Mutating a nanobody against a MarR family regulator

The target was a MarR family transcriptional regulator from Actinomycetes.

Target sequence: MSAQPESPQDSTTTRLYLALGRLNRALRRDAKDATIGHGGLSALATLIEQGPQRAGTLAETEGITAPAMTRIVNSLVELGYVERTPDPADGRAQLVAPTTSGTALVLDKRAVRLRALQERLDRLSEDERAAVTTALAALENLTSEMS

Starting nanobody, numbered sequentially along the chain rather than by an antibody scheme: QVQLQESGGGLVMTGGSLRLSCAVSGRTISTYNMAWFRQAPGKEREFVSGMNSNTGYTYSADSVKDRFTISRDKTKNTVYLQMNSLKPEDTAVYYCAAGDKNRGFFYLLFGLSAYWGQGTQVTVSS

Backbone model:
């Protein structure tokens, strides 16, 4: 047991960061996400949310190197989940865009994770579920873009 | 605040076409991701086709992807669903939905945090 007290801000922020990360990891395990890697699902979700973009831009968004993103994109193209199309603004460049099959895959994997989360929420007490519900708007605002 | 009004539904023969319209009032459609959903009797509401507001990129469910096309007219503040090669299994109430861009496109695809129209009936007969 540590004898040093943590600052309230550091403890709350640290606990939230760890709890969110551990919950997300647990939901991935419960959903048995094995078909494509997490990097591939993340890149595909970004394409669906933000629209077609160059692989370099996608690499920056995902926080990985351009060669790593190229490998991910090539795999997704081979599996039929994304496609390359000419950039309308610069015909020499190519955009990566999601296919209908890629969108369906992401939606299916998210639905499975939602079921896993529901099962975990069902194990909470009524007071604990109410606390989660009360926090939803704040949690959603943490991810909002600046207006 | 924002209101959605669908129109263009009706009775059509198998193989026919319809164009649904969703008139948006209160706000410009460019502030929302837009989608069409449908609900057949005894089934859950399901996603049909959607449009990312920022890019105009569209997505459609596999069951309709080669037959239905979502589009918009910013000057008329209206979203459309062109439905071709209609089949009896397309019979449903069709709903227009407007999604808060701050929640993202996936919230809309799950039918969350959306404003809904009242729906328009499409019936496809043999």
């Amino acid at each position: 047991m540590s004898a040093q007290p943590e600052s309230p801000q550091d403890s709350t922020t640290t606990r939230l960061y760890l709890a969110l990360g551990r919950l997300n990891r647990a939901l991935r395990r419960d959903a048995k996400d094995a078909t494509i890697g997490h990097g591939g699902l993340s890149a595909l979700a970004t394409l669906i949310e933000q629209g077609p973009q160059r692989a370099g831009t996608l690499a920056e968004t995902e926080g990985i190197t351009a060669p790593a993103m190229t490998r991910i994109v090539n795999s997704l193209v081979e599996l039929g989940y994304v496609e390359r199309t000419p950039d309308p603004a610069d015909g020499r460049a190519q955009l990566v865009a999601p296919t209908t099959s890629g969108t369906a895959l992401v939606l299916d994997k998210r639905a499975v994770r939602l079921r896993a989360l529901q099962e975990r929420l069902d194990r909470l007490s009524e007071d604990e579920r109410a606390a989660v519900t009360t926090a939803l708007a704040a949690l959603e605002n943490l991810t909002s873009e600046m207006s | 605040q924002v209101q959605l009004q669908e129109s263009g539904g009706g009775l059509v023969m198998t193989g026919g076409s319809l164009r649904l319209s969703c008139a948006v009032s209160g706000r410009t459609i460019s502030t929302y991701n837009m989608a069409w959903f449908r609900q057949a009797p005894g089934k859950e509401r399901e996603f049909v086709s959607g449009m990312n507001s920022n890019t105009g990129y569209t997505y459609s469910a596999d069951s309709v992807k080669d037959r239905f096309t979502i589009s918009r007219d910013k000057t008329k503040n209206t979203v459309y669903l062109q439905m071709n090669s209609l089949k009896p299994e397309d019979t449903a109430v069709y709903y227009c939905a407007a999604g808060d861009k701050n929640r993202g496109f996936f919230y809309l695809l799950f039918g969350l945090s959306a404003y809904w129209g009242q729906g328009t009936q499409v019936t496809v007969s043999s």

All structures and binding changes described here were computational predictions, not experimental observations.

The first trial combined F105Y + L108V + F110L in CDR3, and predicted affinity was higher than for the starting design. Binder Y105 did what phenylalanine had done, resting against target I48 and hydrogen bonding through its backbone to target E49. Position 108 had no lasting contact with either side chain. At position 110, phenylalanine had covered target L107, R110 and L114, whereas the smaller leucine met L107 and A111 on the same helix. Elsewhere, binder K65 left target T100, and binder R103 and Y107 lost interactions with target E140. Leucine may have suited the helix surface better, but no mutation was tested alone, so none could take the credit. The triple mutant became the current lead.

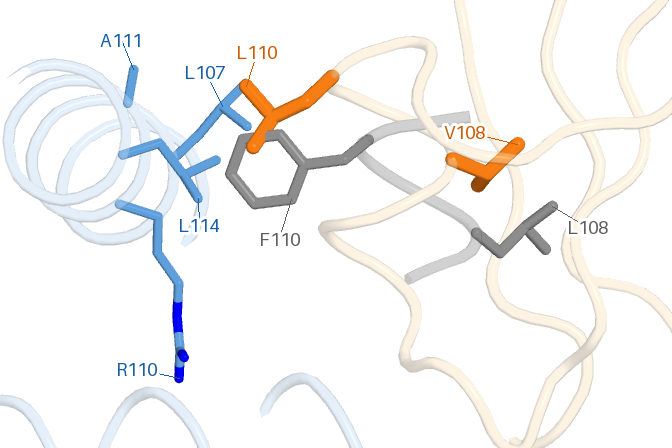
Binder mutations F110L and L108V near target L107, R110, A111 and L114, with old side chains in gray, new ones in orange and target residues in blue. The close-ups each come from a single predicted structure, whose polar contacts are dashed; a bond that most other predictions lack is treated as absent in the text.

S53G, in CDR2, left predicted affinity essentially unchanged. Neither serine nor glycine made a steady contact with the target, so the serine side chain seemed to contribute little. The current lead was retained.

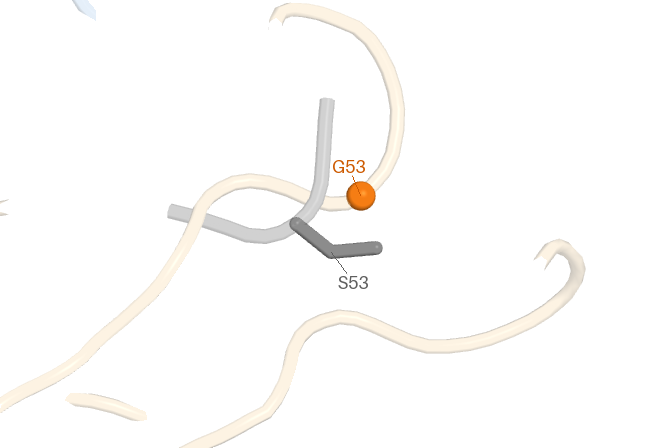
Binder mutation S53G, with no target residue near enough to be drawn.

With Y59F, also in CDR2, the complex was predicted to be about as stable as before. In the current lead, binder Y59 lay against target T100, T103, A104 and L107, and phenylalanine reached the same residues. This suggested that the ring did the work and the hydroxyl was dispensable. Tyrosine stayed in place.

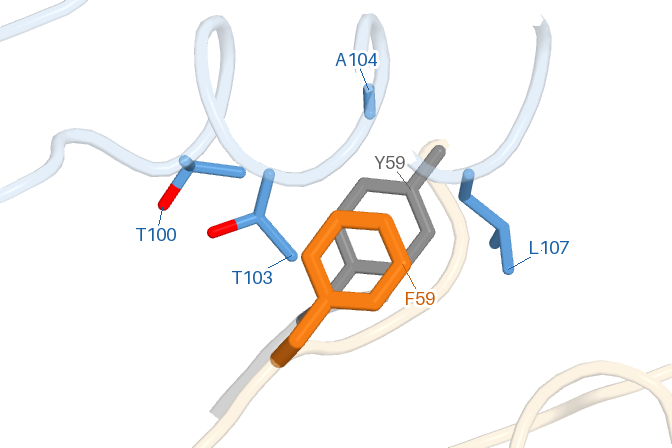
Binder mutation Y59F beside target T100, T103, A104 and L107.

L110N was predicted to destabilize the complex. Binder L110 had touched target L107 and A111, but asparagine held no stable contact. Although similar to leucine in size, asparagine ends in a polar amide that is costly to remove from water and probably found no partner on this nonpolar patch. A new contact between binder T55 and target P52 did not compensate, and the mutation was dropped.

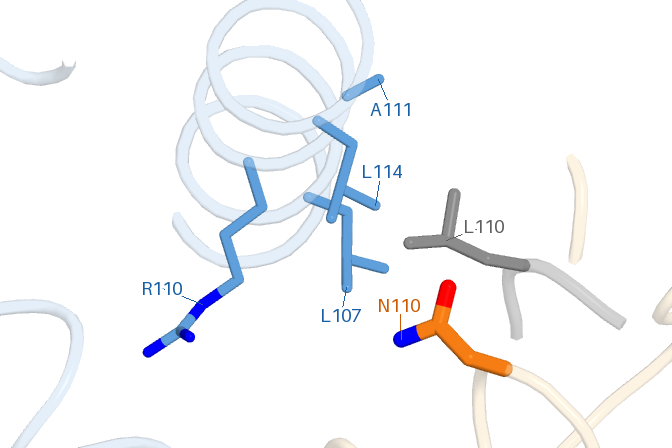
Binder mutation L110N with target L107, R110, A111 and L114.

For N52K, predicted affinity was much lower. Binder N52, in CDR2, had formed a hydrogen bond to the backbone of target I48, and the lysine variant could not be placed reliably on the target. A bond to the main chain demands a particular distance and angle, which a short amide could apparently supply and a long, charged side chain could not. Asparagine was kept.

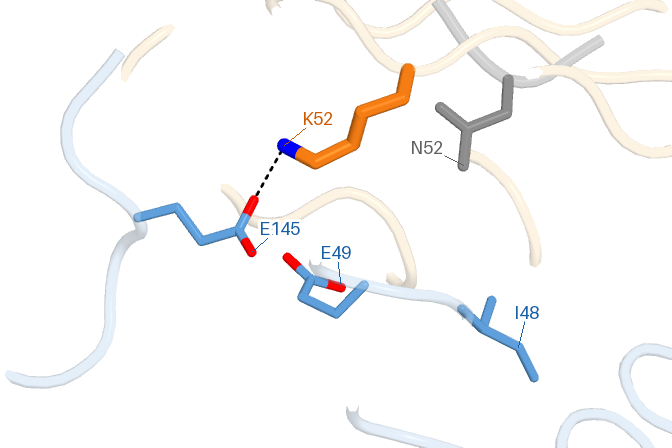
Binder mutation N52K with target I48, E49 and E145.

The CDR3 mutation L109Y was predicted to destabilize the complex severely. Binder L109 had sat against target L107, a simple pairing of aliphatic side chains. With tyrosine, no dependable binding arrangement emerged. The larger, rigid ring may have been too bulky for the space, and the current lead kept its leucine.

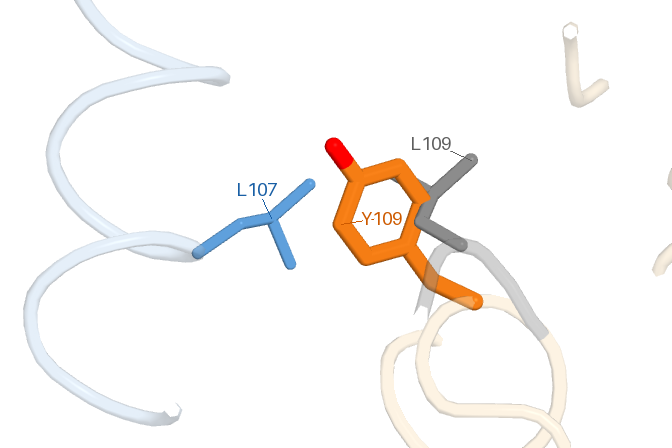
Binder mutation L109Y next to target L107.

Y105N lowered predicted affinity sharply. Binder Y105 had combined side-chain contact with target I48 and a backbone hydrogen bond to target E49, while the asparagine variant had no well-defined placement. Asparagine could in principle make the same backbone bond, so the likelier loss was the broad ring against the isoleucine, which both phenylalanine and tyrosine had provided. The variant was set aside.

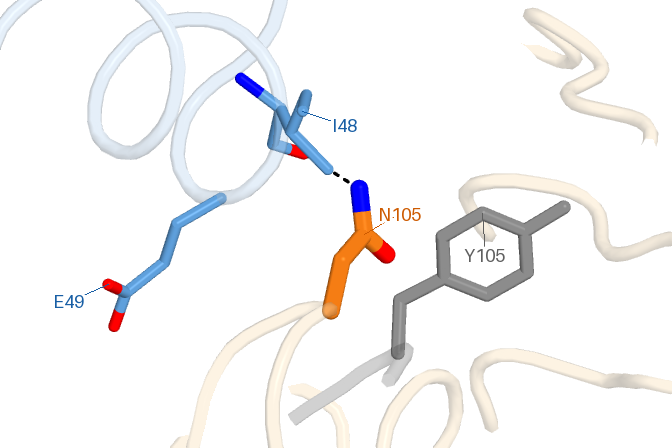
Binder mutation Y105N with target I48 and E49.

N54Y, in CDR2, made no appreciable difference to predicted affinity. Binder N54 had only grazed target E49, and tyrosine leaned on target Q50. The added contact brought no evident benefit, perhaps because resting a ring on a flexible, polar side chain buries little hydrophobic surface. The mutation was not carried forward.

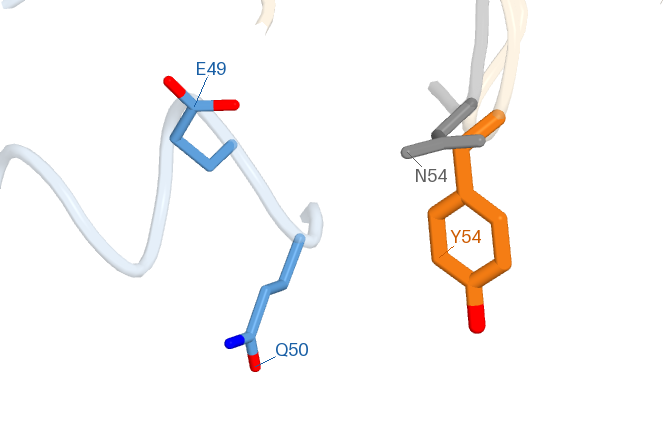
Binder mutation N54Y near target E49 and Q50.

At the neighboring position, T55Q gave a lower predicted affinity. Binder T55 had nestled against target Q50, whereas glutamine only brushed Q50 and P52. The compact threonine seemed to fit the spot where the target helix gives way to a loop better than a longer, more mobile side chain did. Threonine remained.

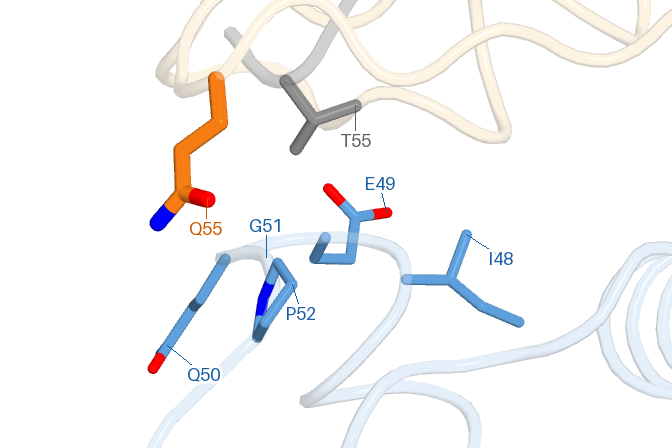
Binder mutation T55Q with target I48, E49, Q50, G51 and P52.

The next trial, Y59L + Y105N + L112I, was predicted to destabilize the complex greatly. In the current lead, binder Y59 had covered the target helix from T100 to L107, binder Y105 had engaged target I48 and E49, and binder L112 in CDR3 had lightly touched target L114. The variant's position on the target was too uncertain to assign new contacts. Y105N had been very damaging alone and could have accounted for the result, leaving the other two mutations unresolved. None was adopted.

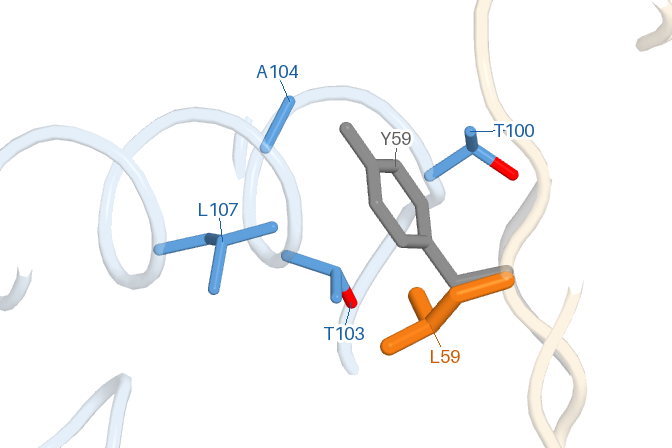
Binder mutation Y59L near target T100, T103, A104 and L107, with the variant overlaid on the earlier design's pose.

Predicted affinity was far lower with N52I. Isoleucine has no side-chain group able to replace the hydrogen bond from binder N52 to the backbone of target I48, and the modelled complex had no trustworthy arrangement. Together with the lysine result, this pointed to a need for a short polar residue, and asparagine again stayed.

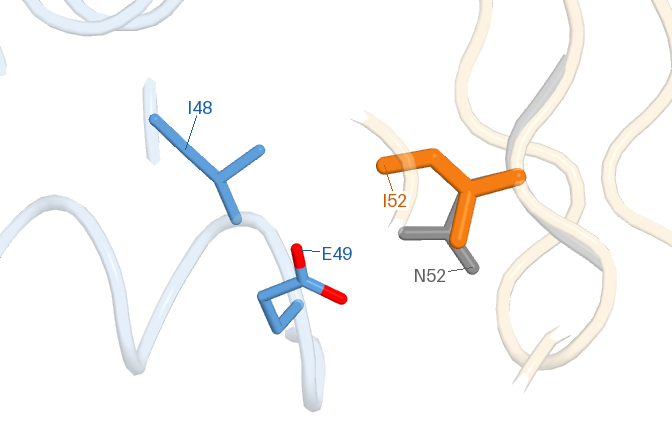
Binder mutation N52I near target I48 and E49, with the variant overlaid on the earlier design's pose.

N52L + F106Y + L112D brought a large fall in predicted affinity, and no credible binding geometry was found. The mutations removed the amide that bonded to target I48, placed a charge at the light contact with target L114, and added a hydroxyl to binder F106, a CDR3 residue surrounded by target A45, I48, E49, V106, L107 and R110. Given the other results at position 52, N52L was a plausible cause, but the effects could not be separated. The current lead stood.

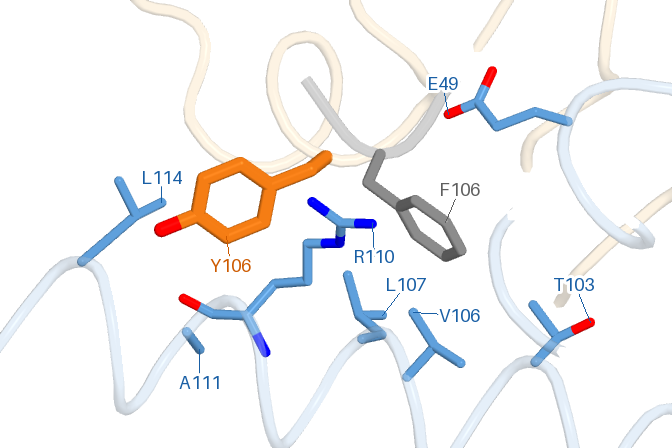
Binder mutation F106Y near target E49, T103, V106, L107, R110, A111 and L114, with the variant overlaid on the earlier design's pose.

F106L was predicted to stabilize the complex. Leucine kept the contacts of binder F106 with target A45, I48, E49, V106, L107 and R110. It also restored a backbone hydrogen bond to target E49 that had been present in the starting design but absent from the current lead. This largely nonpolar pocket between two target helices evidently did not require a ring, and the smaller side chain may have let the binder backbone settle closer to E49. The variant became the current lead.

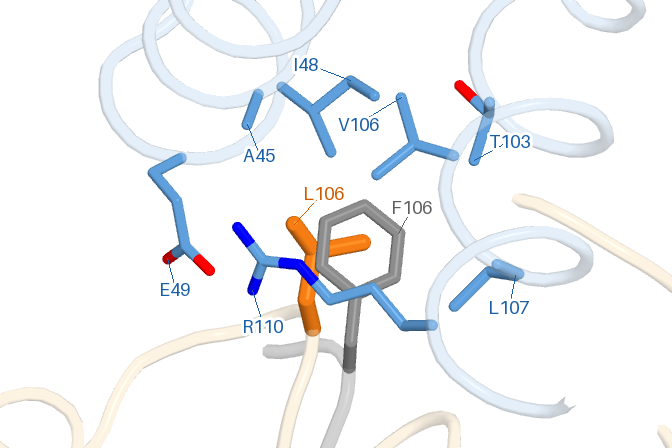
Binder mutation F106L among target A45, I48, E49, T103, V106, L107 and R110.

With Y59W, predicted affinity was markedly lower. Tryptophan touched target T100, T103, A104 and L107 just as binder Y59 had, so the contacts did not explain the loss. Since phenylalanine had been tolerated, the larger indole may simply have fitted less comfortably. Tyrosine was retained.

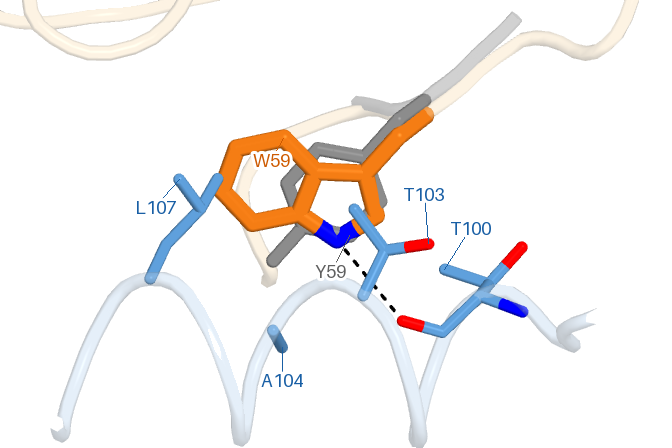
Binder mutation Y59W beside target T100, T103, A104 and L107.

Y59N + Y105H + Y107W was predicted to destabilize the complex strongly. Binder N59 gave up the tyrosine's broad helix contact and only skimmed target I48 and T103. Binder H105 lay against target E49, without the former I48 contact or backbone bond. In CDR3, binder W107 lacked even the faint contact that tyrosine had made with target R110.

The nanobody also shifted. Its F47 and Y57 gained contacts with target L107 and G51, respectively, but its N52 lost the bond to target I48 and its L106 lost touch with target L107. Making two aromatic contact residues smaller and more polar may have loosened the whole interface, though no single mutation could be blamed. All three were discarded.

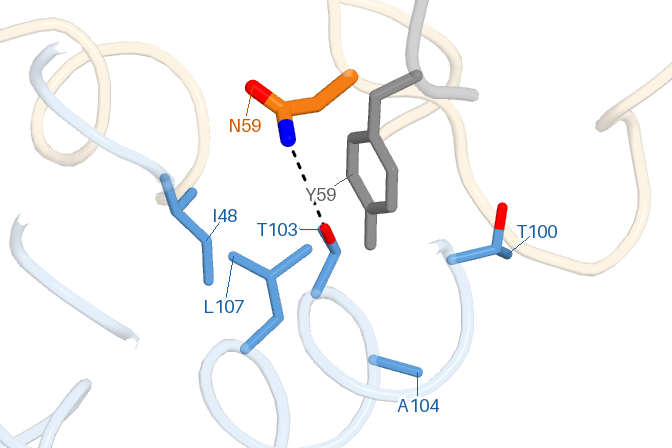
Binder mutation Y59N with target I48, T100, T103, A104 and L107.

Y107D gave a higher predicted affinity. Like the tyrosine before it, binder D107 made only glancing contact with target R110, while binder L112 now settled against target L114. A negative charge near the arginine may have helped, although no salt bridge was seen, and removing the ring may have let CDR3 adjust. The mutation was carried into the current lead.

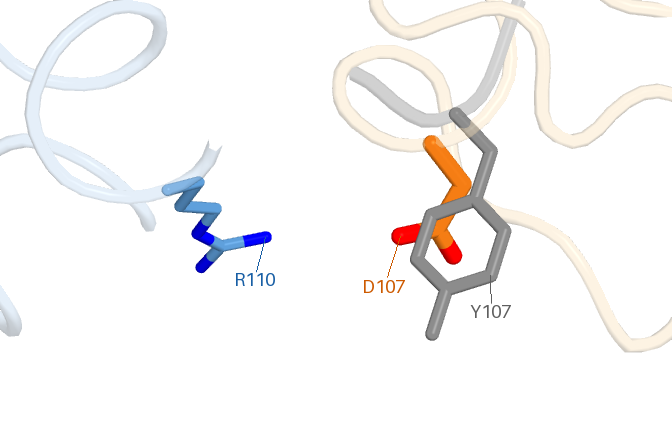
Binder mutation Y107D near target R110.

T55P was predicted to destabilize the complex. Binder T55 had by then made only light contact with target E49, Q50 and G51. Proline maintained none of it, and the hydrogen bond from binder N52 to the backbone of target I48 disappeared as well. Proline restricts the main chain and lacks an amide hydrogen, so it may have reshaped CDR2 enough to displace N52. Threonine was kept.

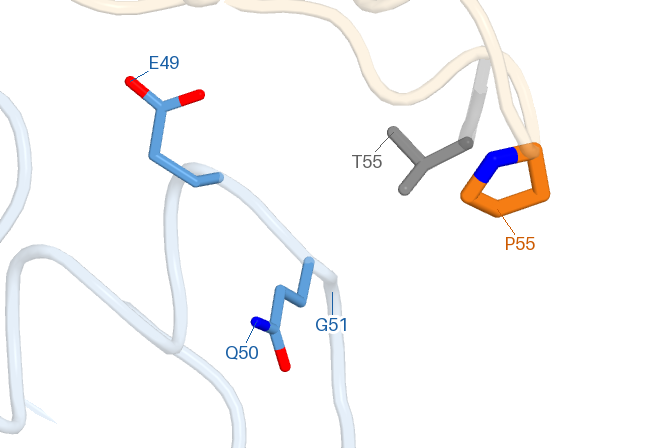
Binder mutation T55P with target E49, Q50 and G51.

The best design overall therefore carried F105Y + F106L + Y107D + L108V + F110L, all in CDR3. Its predicted affinity was much higher than that of the starting nanobody, and its interface was modelled with confidence.

Final sequence: QVQLQESGGGLVMTGGSLRLSCAVSGRTISTYNMAWFRQAPGKEREFVSGMNSNTGYTYSADSVKDRFTISRDKTKNTVYLQMNSLKPEDTAVYYCAAGDKNRGYLDVLLGLSAYWGQGTQVTVSS

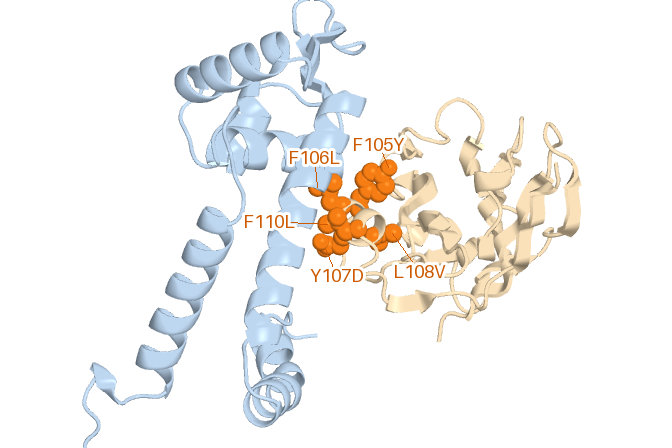
The whole final complex, with the target in pale blue, the binder in pale orange and side chains that differ from the start as orange spheres.

For this target, the predictions favored a binder that covered two helices with moderately sized hydrophobic side chains and hydrogen bonded to the backbone of target I48 and E49. Asparagine at binder position 52 supplied those bonds. Leucine at binder position 106 occupied the pocket between the helices, and an aromatic ring at 105 lay over target I48, with both residues also bonding to target E49 through their backbones. Along the other helix, the predictions favored tyrosine or phenylalanine at binder position 59 and leucines at 109 and 110, all converging on target L107. At the margins, binder Y57 met target P52 and binder L112 met target L114, while aspartate was preferred to tyrosine at binder position 107, near target R110.

The predictions argued against lysine or isoleucine at binder position 52, asparagine at 105 or 110, and glutamine or proline in place of T55. Extra bulk was also disfavored, whether tryptophan at 59 or tyrosine at 109, and the changes tried at 53 and 54 offered no predicted gain.